Scientist: Which surface does this antibody Fv cover on its target, NADH dehydrogenase [ubiquinone] 1 alpha subcomplex assembly factor 3 from Pacificimonas?

Target: MGLQKADAPDGAKLIAGLRGDRFVADGEARAGAFLIWPDGIADVALDDIAALDERVLAPILELDPPRDVILIGSGAAMAWPNMDVLAALRERGLGPEVMDSRAAARTYNLLVAEDRAIAALILPLR

Starting design: VH: QVQLVQSGAEVKKPGSSVKVSCKASGGIFSIYGYSWVRQAPGQGLEWMGGISLIKGTLNYAQKFQGRVTITADESTSTAYMELSSLRSEDTAVYYCARSSDDGGGFFFWGQGTLVTVSS VL: DIQMTQSPSSLSASVGDRVTITCRASQSISKGLNWYQQKPGKAPKLLIYAASILNSGVPSRFSGSGSGTDFTLTISSLQPEDFATYYCQQSYSSTQTFGQGTKVEIK

A model of the two together, with the target as the first chain:
């Protein structure tokens, strides 16, 4: 099955790694939760995945083209958001996928390299 | 909401092959890894191999190398495991299981498929 | 392949007991160690991953510890629903392995 993957499109925003317990994205160690997609990044006010609602996701909900995949990084440990939020995203035709933030960051970068219409919410490890 | 639904029980003769399917729903098939784990009656769990769709990698346990073939069909969201040259000691329940590719355990499991090998 | 050895193979315990199960890897696996619970006729259920991270929905009486080669699963106060077989599994290597299992039985 091995496929050769293209490099990410020039200028696409990636999650470059960790500095301490902070994700490095867009040249900065991010202090809190953030949204990221190939063309943009936005800090969001969210401390607990259980408090997620659609308003937090507003910057990515109307992107053109619509996101094929929305990764939801739940923080240091796997945790689920309110299922009503997941259902609402699915009704919009969006593809929400929940994993812990480390897994989400790695998956995000891989999908950007495939030139997929991807966005991610990343909660901090702390 | 994530479901892995496996094909039904099979009865096979020694020397034949079996192919078990695992249809995934409730998620995006192509961003995960899928493994096959078997359990003989009264015995423990035994990892057979796995395919990482997002990394494009395929790995088999040494015990099964040469007899097991793991494949995936993205168009049907289905993973497959084929075991050849069956023997009576291959009688077991065969599970598929899904992981992320970060080395975190198997978060979702299929219901299991009983394969009975008898003359 | 990396060998995983669980201890004990079985144990008997009463409701309310503290139960400890150990798992030893034949070489360092860092924190690449997962724990599963399995009841008869059911698929395994992931309890703990990355040695110590509790999976969603798993009661806080379960905990895991360890790094390198020696790992422990602890049930702080055994409940009736905890009588089951427990497996450790390393996912550090591309070729994964399970321990042989520990059956926890009612005393």
């Amino acid at each position: 099955m091995g496929l050769q993957k293209a490099d990410a499109p020039d200028g696409a925003k990636l999650i470059a790694g960790l500095r301490g317990d902070r994700f490095v994205a867009d040249g900065e160690a991010r202090a809190g939760a953030f949204l990221i997609w190939p063309d943009g990044i936005a800090d969001v006010a969210l401390d607990d995945i259980a408090a997620l609602d659609e308003r937090v996701l507003a910057p990515i909900l109307e992107l053109d083209p619509p996101r094929d995949v929305i990764l939801i990084g739940s923080g240091a440990a796997m945790a689920w958001p309110n299922m009503d939020v997941l259902a609402a995203l699915r009704e919009r035709g969006l593809g929400p996928e929940v994993m812990d933030s480390r897994a989400a960051a790695r998956t995000y970068n891989l999908l950007v390299a495939e030139d997929r219409a991807i966005a991610a919410l990343i909660l901090p490890l702390r | 909401q994530v479901q892995l639904v496996q094909s039904g029980a099979e009865v096979k003769k020694p020397g034949s092959s079996v192919k078990v399917s695992c249809k995934a729903s409730g998620g995006i098939f192509s961003i995960y890894g899928y493994s096959w784990v078997r359990q003989a009656p009264g015995q423990g769990l035994e990892w057979m191999g796995g395919i990482s769709l997002i990394k494009g990698t395929l790995n088999y346990a040494q015990k099964f190398q040469g007899r097991v073939t793991i494949t995936a069909d993205e168009s049907t969201s289905t993973a497959y495991m084929e075991l050849s040259s069956l023997r009576s000691e291959d009688t077991a329940v065969y599970y598929c299981a899904r992981s992320s590719d970060d080395g975190g355990g198997f978060f979702f499991w299929g219901q299991g498929t009983l394969v009975t090998v008898s003359s | 392949d990396i060998q995983m050895t669980q201890s004990p193979s079985s144990l008997s315990a009463s409701v309310g007991d503290r139960v400890t199960i150990t798992c030893r890897a034949s070489q360092s696996i860092s924190k690449g160690l997962n724990w599963y619970q399995q009841k008869p006729g059911k698929a395994p259920k992931l309890l703990i991953y990355a040695a110590s991270i509790l999976n969603s929905g798993v009661p806080s009486r379960f905990s895991g510890s360890g790094s390198g080669t020696d790992f422990t699963l602890t049930i702080s106060s055994l409940q009736p629903e905890d009588f089951a077989t427990y497996y450790c599994q390393q996912s550090y290597s591309s070729t994964q392995t399970f321990g042989q299992g520990t059956k926890v039985e009612i005393k």

Colleague: A target helix bearing Thr107, Leu110 and Leu111, a strand bearing Glu97 and Met99, and a loop spanning Ala77 to Trp80. Antibody numbering is sequential along each chain. These structures and outcomes are computed estimates, not measurements.

Scientist: Heavy-chain Asp101, in CDR-H3, has no steady contact. Is the p.Asp101Pro variant a poorer binder?

Colleague: No, it is predicted to bind better and becomes the running best. Proline rests against target Met99 and Thr107 and may stiffen the loop, though heavy-chain Ile31 and Tyr32 lose some packing.

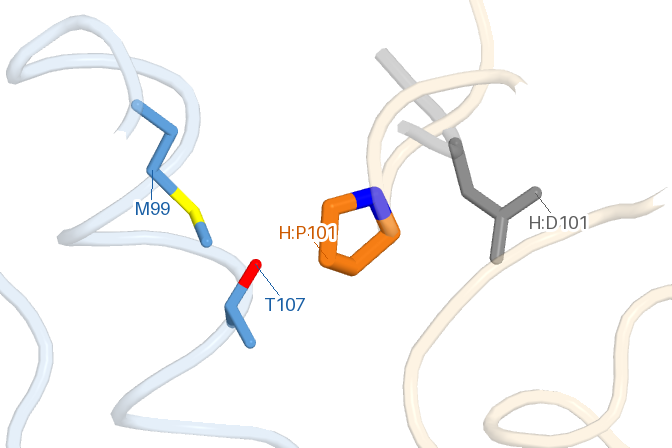
Heavy-chain p.Asp101Pro beside target Met99 and Thr107, with the old side chain gray, the new orange and the target blue. These views use one predicted model apiece and draw its polar contacts as dashes; the text follows the consensus of the predictions, so the two can differ.

Scientist: Heavy-chain Ile28 touches target Val69, Gly95 and Glu97; Tyr32, Glu97; Ile54, Leu110 and Leu111; and Phe108, Trp80. With p.Ile28Arg, p.Tyr32Ile, p.Ile54Glu and p.Phe108Leu together, which binds tighter, variant or running best?

Colleague: The running best, by a wide predicted margin. The variant has no reliable placement. Glutamate beside leucines is suspect, but no mutation is isolated.

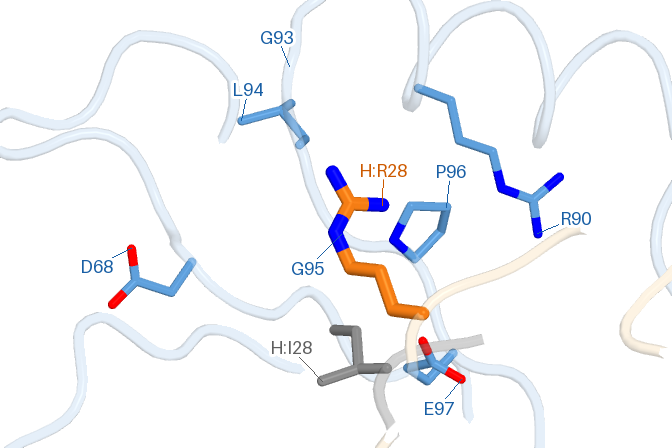
Heavy-chain p.Ile28Arg, overlaid on the earlier pose, near target Gly95 and Glu97.

Scientist: Heavy-chain Pro101 contacts target Met99 and Thr107. Does p.Pro101Ser strengthen, weaken or preserve binding?

Colleague: Weakens it greatly, by this estimate, leaving the pose uncertain. Lost rigidity and packing may contribute, though aspartate here did allow a pose.

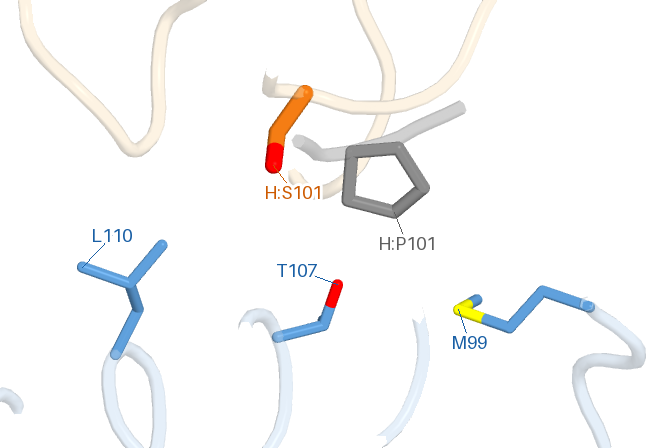
Heavy-chain p.Pro101Ser near target Met99 and Thr107.

Scientist: Heavy-chain Lys55 lacks steady contact and Phe108 touches target Trp80; light-chain Ile53 and Ser56 touch target Ala77 and Met78. Are heavy-chain p.Lys55Leu and p.Phe108Leu with light-chain p.Ile53Trp and p.Ser56Trp an improvement?

Colleague: No, a large predicted regression. The new Leu55 reaches target Leu110, Trp53 meets Ala76 and Arg102, and Trp56 covers Met78 through Trp80, but Leu108 loses contact. Added bulk may not replace that aromatic pairing.

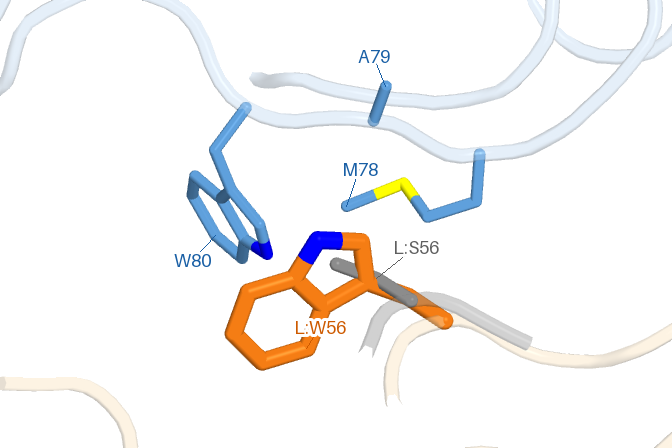
Light-chain p.Ser56Trp beside target Met78, Ala79 and Trp80.

Scientist: Heavy-chain Ile28, in CDR-H1, lies against target Val69, Gly95 and Glu97, its backbone bonded to Glu97. Tell me whether p.Ile28Thr improves affinity.

Colleague: Yes, predicted affinity improves, and the mutation stays. Threonine gives up Val69 and Gly95 but keeps the backbone bond and adds a hydrogen bond to Glu97, plausibly the benefit.

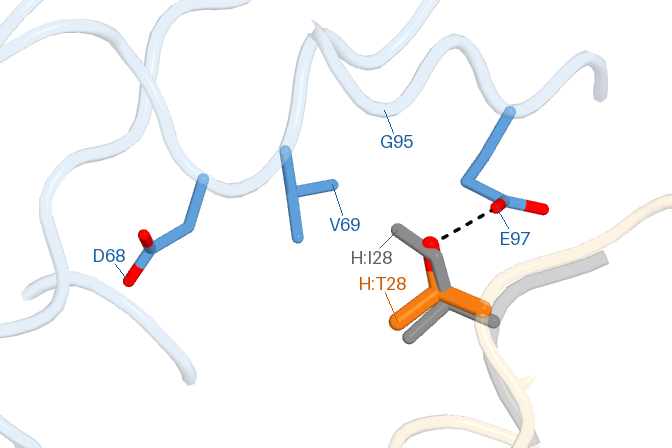
Heavy-chain p.Ile28Thr near target Val69, Gly95 and Glu97.

Scientist: Heavy-chain Gly56 and Ser100 make no lasting contact. Is the variant with p.Gly56Lys and p.Ser100Val a poorer binder?

Colleague: No, it is modelled as better, and both carry forward. Lys56 forms a salt bridge with target Glu114. Val100 nestles against target Met99 and Ala103, taking over from heavy-chain Pro101 and Asp102. Either charge pairing or nonpolar packing could explain the gain.

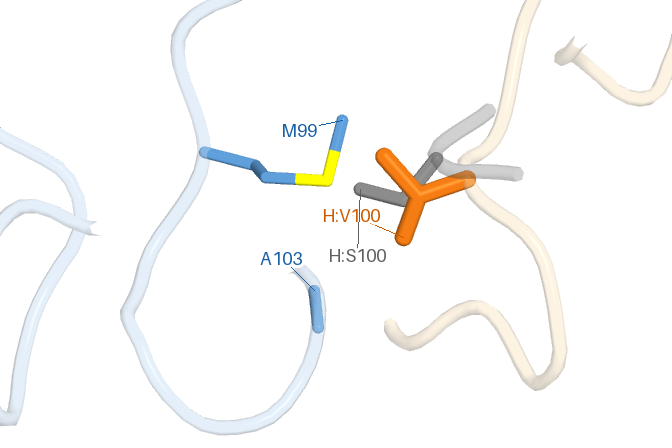
Heavy-chain p.Ser100Val beside target Met99 and Ala103.

Scientist: Heavy-chain Gly27 and Ser30 graze target Glu97 and Arg116, respectively; Ile31 contacts Glu97 and Leu111; and Lys55 now touches Leu110. How do p.Gly27Asp, p.Ser30Asp, p.Ile31Val and p.Lys55Arg together compare with the running best?

Colleague: The running best is predicted to bind far tighter, and the variant finds no dependable pose. Added acids near target Glu97 might repel it, but the cause is unresolved.

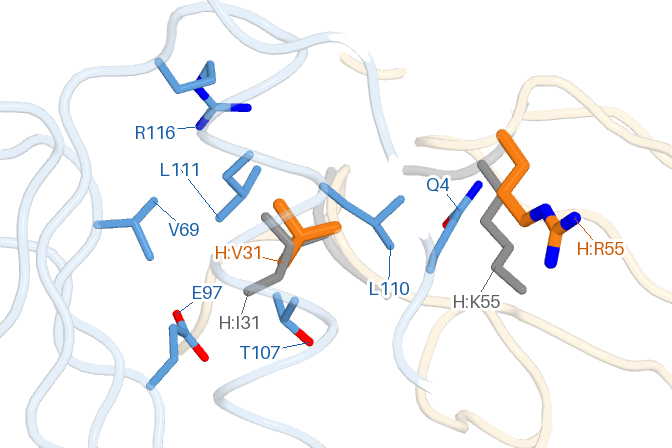
Heavy-chain p.Ile31Val and p.Lys55Arg, overlaid on the earlier pose, near target Glu97, Leu110 and Leu111.

Scientist: Light-chain framework Tyr49 packs against and hydrogen-bonds to target Met78, at its backbone, and Asp100. What is your estimate for p.Tyr49Phe?

Colleague: Predicted binding weakens sharply. Phenylalanine retains only packing on target Asp100, and heavy-chain Phe108 loses target Trp80. Since only a hydroxyl is removed, its hydrogen bonds probably anchor this region.

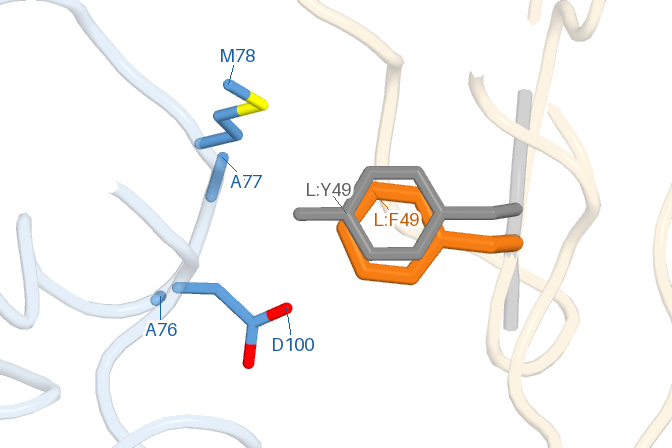
Light-chain p.Tyr49Phe beside target Met78 and Asp100.

Scientist: Heavy-chain Tyr32 hydrogen-bonds to target Glu97 and touches Met99. Is p.Tyr32Glu an improvement when paired with light-chain p.Tyr49Phe, at that Met78 and Asp100 contact?

Colleague: No, a severe predicted regression, without a trustworthy pose. Glutamate could repel Glu97, but the light-chain mutation is already costly alone.

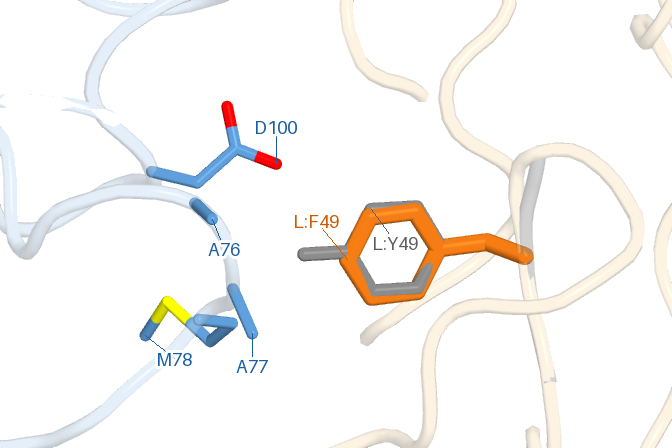
Light-chain p.Tyr49Phe, overlaid on the earlier pose, near target Met78 and Asp100.

Scientist: Heavy-chain Ile54 sits on target Leu110 and Leu111, and light-chain Ile53 on Ala77. Do p.Ile54His and p.Ile53Asp, respectively, improve affinity?

Colleague: No, computed affinity drops steeply and the placement becomes doubtful. Both put polar groups against nonpolar surface, so either could be responsible.

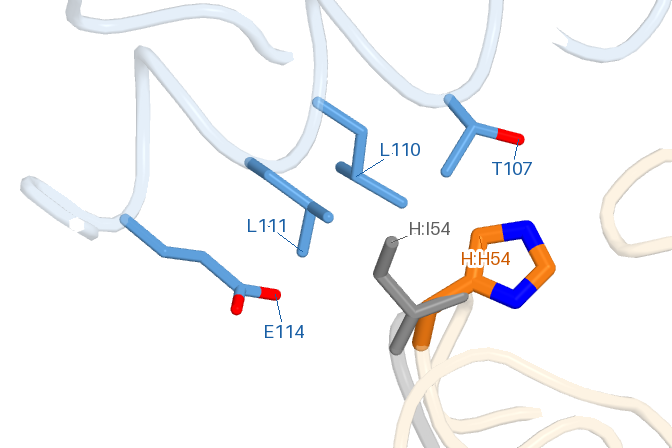
Heavy-chain p.Ile54His near target Leu110 and Leu111.

Scientist: Heavy-chain Lys55, in CDR-H2, leans on target Leu110. Is the p.Lys55Gly variant a poorer binder?

Colleague: Yes, poorer in the prediction. Its backbone hydrogen-bonds to target Glu114, which apparently cannot repay the lost packing and added flexibility.

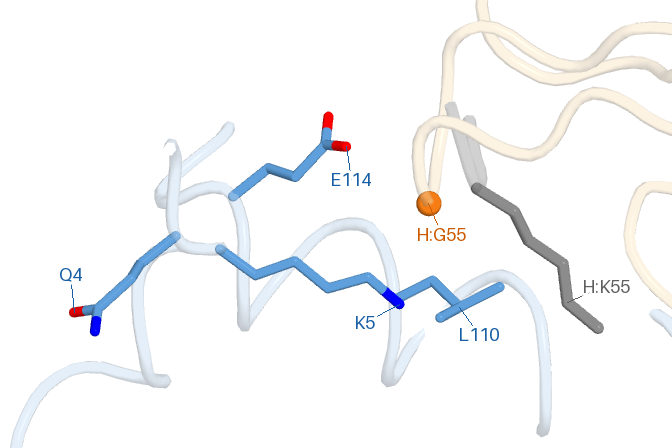
Heavy-chain p.Lys55Gly near target Leu110 and Glu114.

Scientist: Take heavy-chain p.Ile54Leu, at target Leu110 and Leu111, with light-chain p.Ile53Thr, at target Ala77, plus light-chain p.Thr95Ser and p.Gln96Tyr, which lack steady contacts. Which binds tighter, variant or running best?

Colleague: The variant, by prediction, so all four stay. Leu54 keeps the target leucines and reaches Glu114, Thr53 keeps Ala77, and the CDR-L3 pair still makes no steady contact. Heavy-chain Ile31 loses target Leu111. Leucine may fit the helix better, but credit cannot be divided.

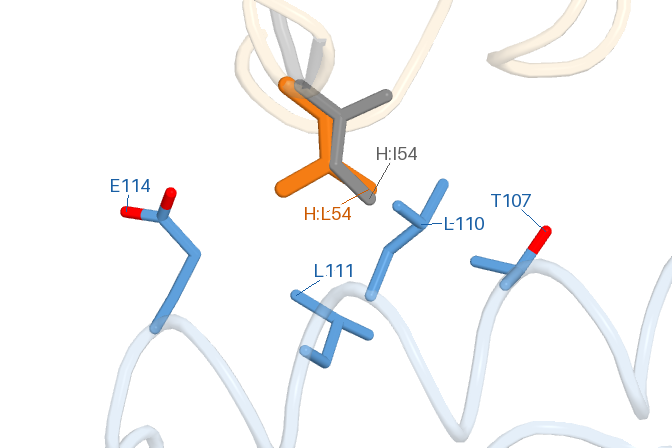
Heavy-chain p.Ile54Leu beside target Leu110, Leu111 and Glu114.

Scientist: Heavy-chain Ser30 brushes target Arg116, while Tyr32 engages Glu97 and Met99. Do p.Ser30Glu and p.Tyr32Met together strengthen, weaken or preserve binding?

Colleague: Roughly preserve it, by this estimate, so neither is kept. Met32 only packs on target Glu97, but salt bridges from Glu30 to target Arg116 and heavy-chain Arg98 to Glu97 may offset the lost hydrogen bond.

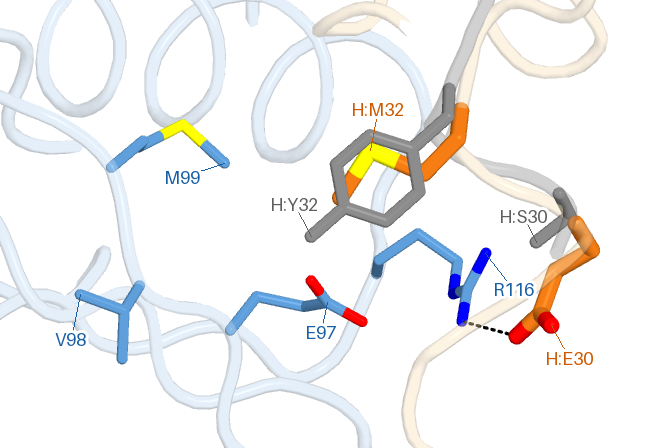
Heavy-chain p.Tyr32Met and p.Ser30Glu near target Glu97, Met99 and Arg116.

Scientist: Heavy-chain Ile31, Leu54 and Phe107 touch target Glu97, the helix leucines and Met78, respectively. Are p.Ile31Val, p.Leu54Asp and p.Phe107Ile an improvement, together with light-chain p.Thr53Ala at target Ala77?

Colleague: No, a major predicted regression with no settled pose. Aspartate among the target leucines and near Glu114 looks unfavorable, though the other mutations also shrink contacting side chains.

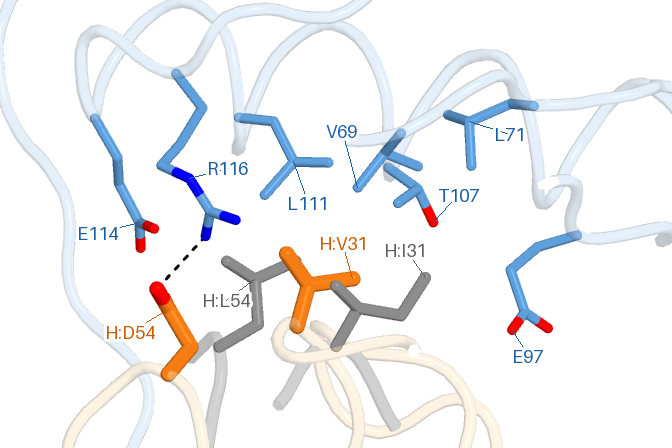
Heavy-chain p.Ile31Val and p.Leu54Asp near target Glu97, Leu111 and Glu114.

Scientist: Heavy-chain Tyr32 contacts target Glu97 and Met99, and Pro101 touches Thr107. Do p.Tyr32Thr and p.Pro101Thr together improve affinity?

Colleague: No, expected affinity falls heavily and the pose is unreliable. Threonine lacks tyrosine's reach and proline's rigidity, and either loss might matter.

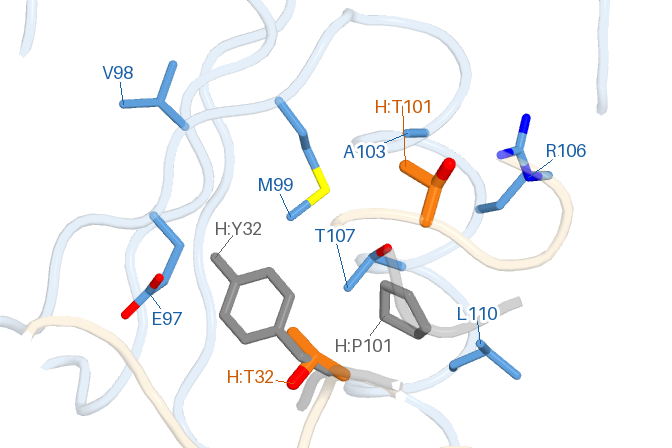
Heavy-chain p.Pro101Thr and p.Tyr32Thr, overlaid on the earlier pose, near target Glu97, Met99 and Thr107.

Scientist: Heavy-chain Gly27 skims target Glu97, and Asp102 salt-bridges to target Arg106. Is the variant with p.Gly27Lys and p.Asp102Gln a poorer binder?

Colleague: Yes, it is modelled as poorer. Lys27 hydrogen-bonds to the backbone of target Gly93, and Gln102 to target Thr107. However, the salt bridge and heavy-chain Thr28's backbone bond to Glu97 disappear, probably outweighing those gains.

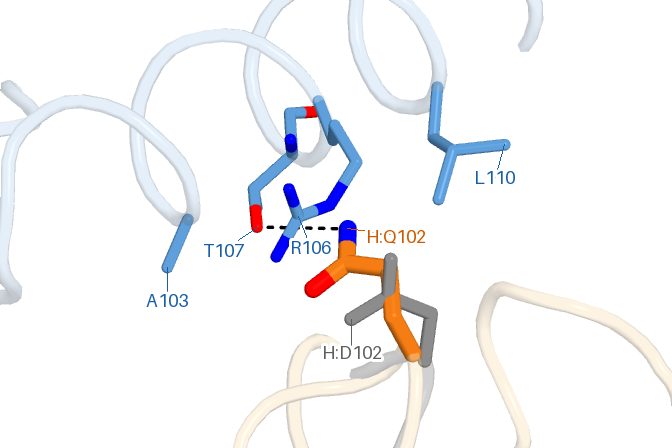
Heavy-chain p.Asp102Gln beside target Arg106 and Thr107.

Scientist: Heavy-chain Thr28 hydrogen-bonds to target Glu97. Which binds tighter, the p.Thr28Ile variant or the running best?

Colleague: Neither; the predictions look equivalent, so threonine stays. Isoleucine keeps the backbone bond and regains target Val69 and Gly95. Threonine's earlier advantage seems to depend on the surrounding design.

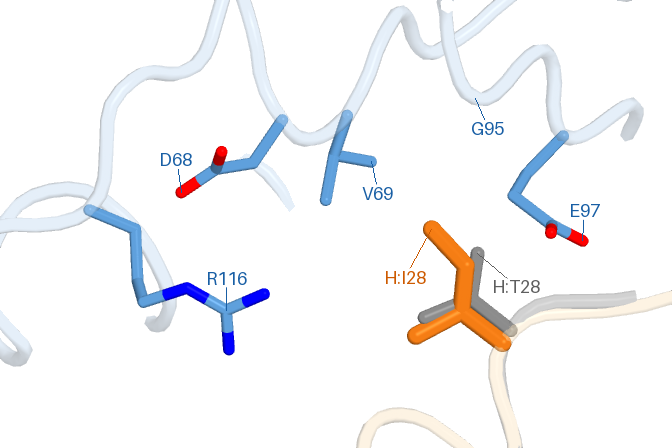
Heavy-chain p.Thr28Ile near target Val69, Gly95 and Glu97.

Scientist: Which design is best overall?

Colleague: The one with heavy-chain p.Ile28Thr, p.Ile54Leu, p.Gly56Lys, p.Ser100Val and p.Asp101Pro, and light-chain p.Ile53Thr, p.Thr95Ser and p.Gln96Tyr. It is predicted to bind far better than the start, with a confidently modelled interface.

Final design: VH: QVQLVQSGAEVKKPGSSVKVSCKASGGTFSIYGYSWVRQAPGQGLEWMGGISLLKKTLNYAQKFQGRVTITADESTSTAYMELSSLRSEDTAVYYCARSVPDGGGFFFWGQGTLVTVSS VL: DIQMTQSPSSLSASVGDRVTITCRASQSISKGLNWYQQKPGKAPKLLIYAASTLNSGVPSRFSGSGSGTDFTLTISSLQPEDFATYYCQQSYSSSYTFGQGTKVEIK

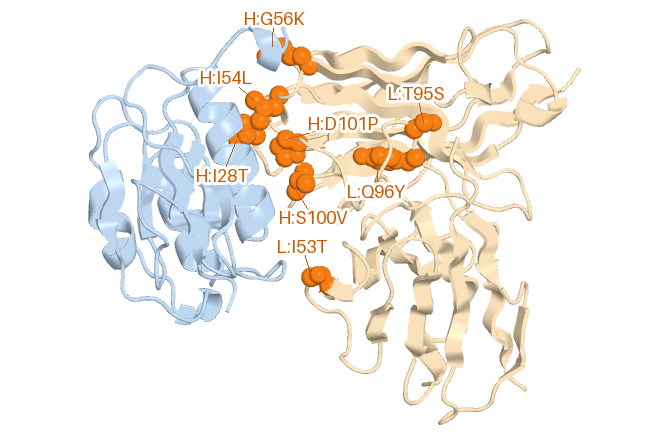
The final complex, target pale blue and binder pale orange, with mutated side chains as orange spheres.

Scientist: What does this target want from a binder?

Colleague: The clearest predicted preferences are light-chain Tyr49, hydrogen-bonding to target Met78 and Asp100, heavy-chain Pro101 against target Thr107, and a side chain at heavy-chain 55 covering target Leu110.

Less directly, the predictions favor nonpolar heavy-chain residues at 54 for the target's helix leucines and at 100 for Met99, with aromatics at 107 and 108 for Met78 and Trp80. They also favor complementary charges, heavy-chain Lys56 for target Glu114 and Asp102 for target Arg106. Target Glu97 suits heavy-chain Tyr32 and a backbone bond from position 28, whether threonine or isoleucine.

They disfavor removing the light-chain Tyr49 hydroxyl, replacing that proline with small polar residues and, judging only from combined mutations, putting polar or acidic groups at heavy-chain 54 or shortening heavy-chain Tyr32.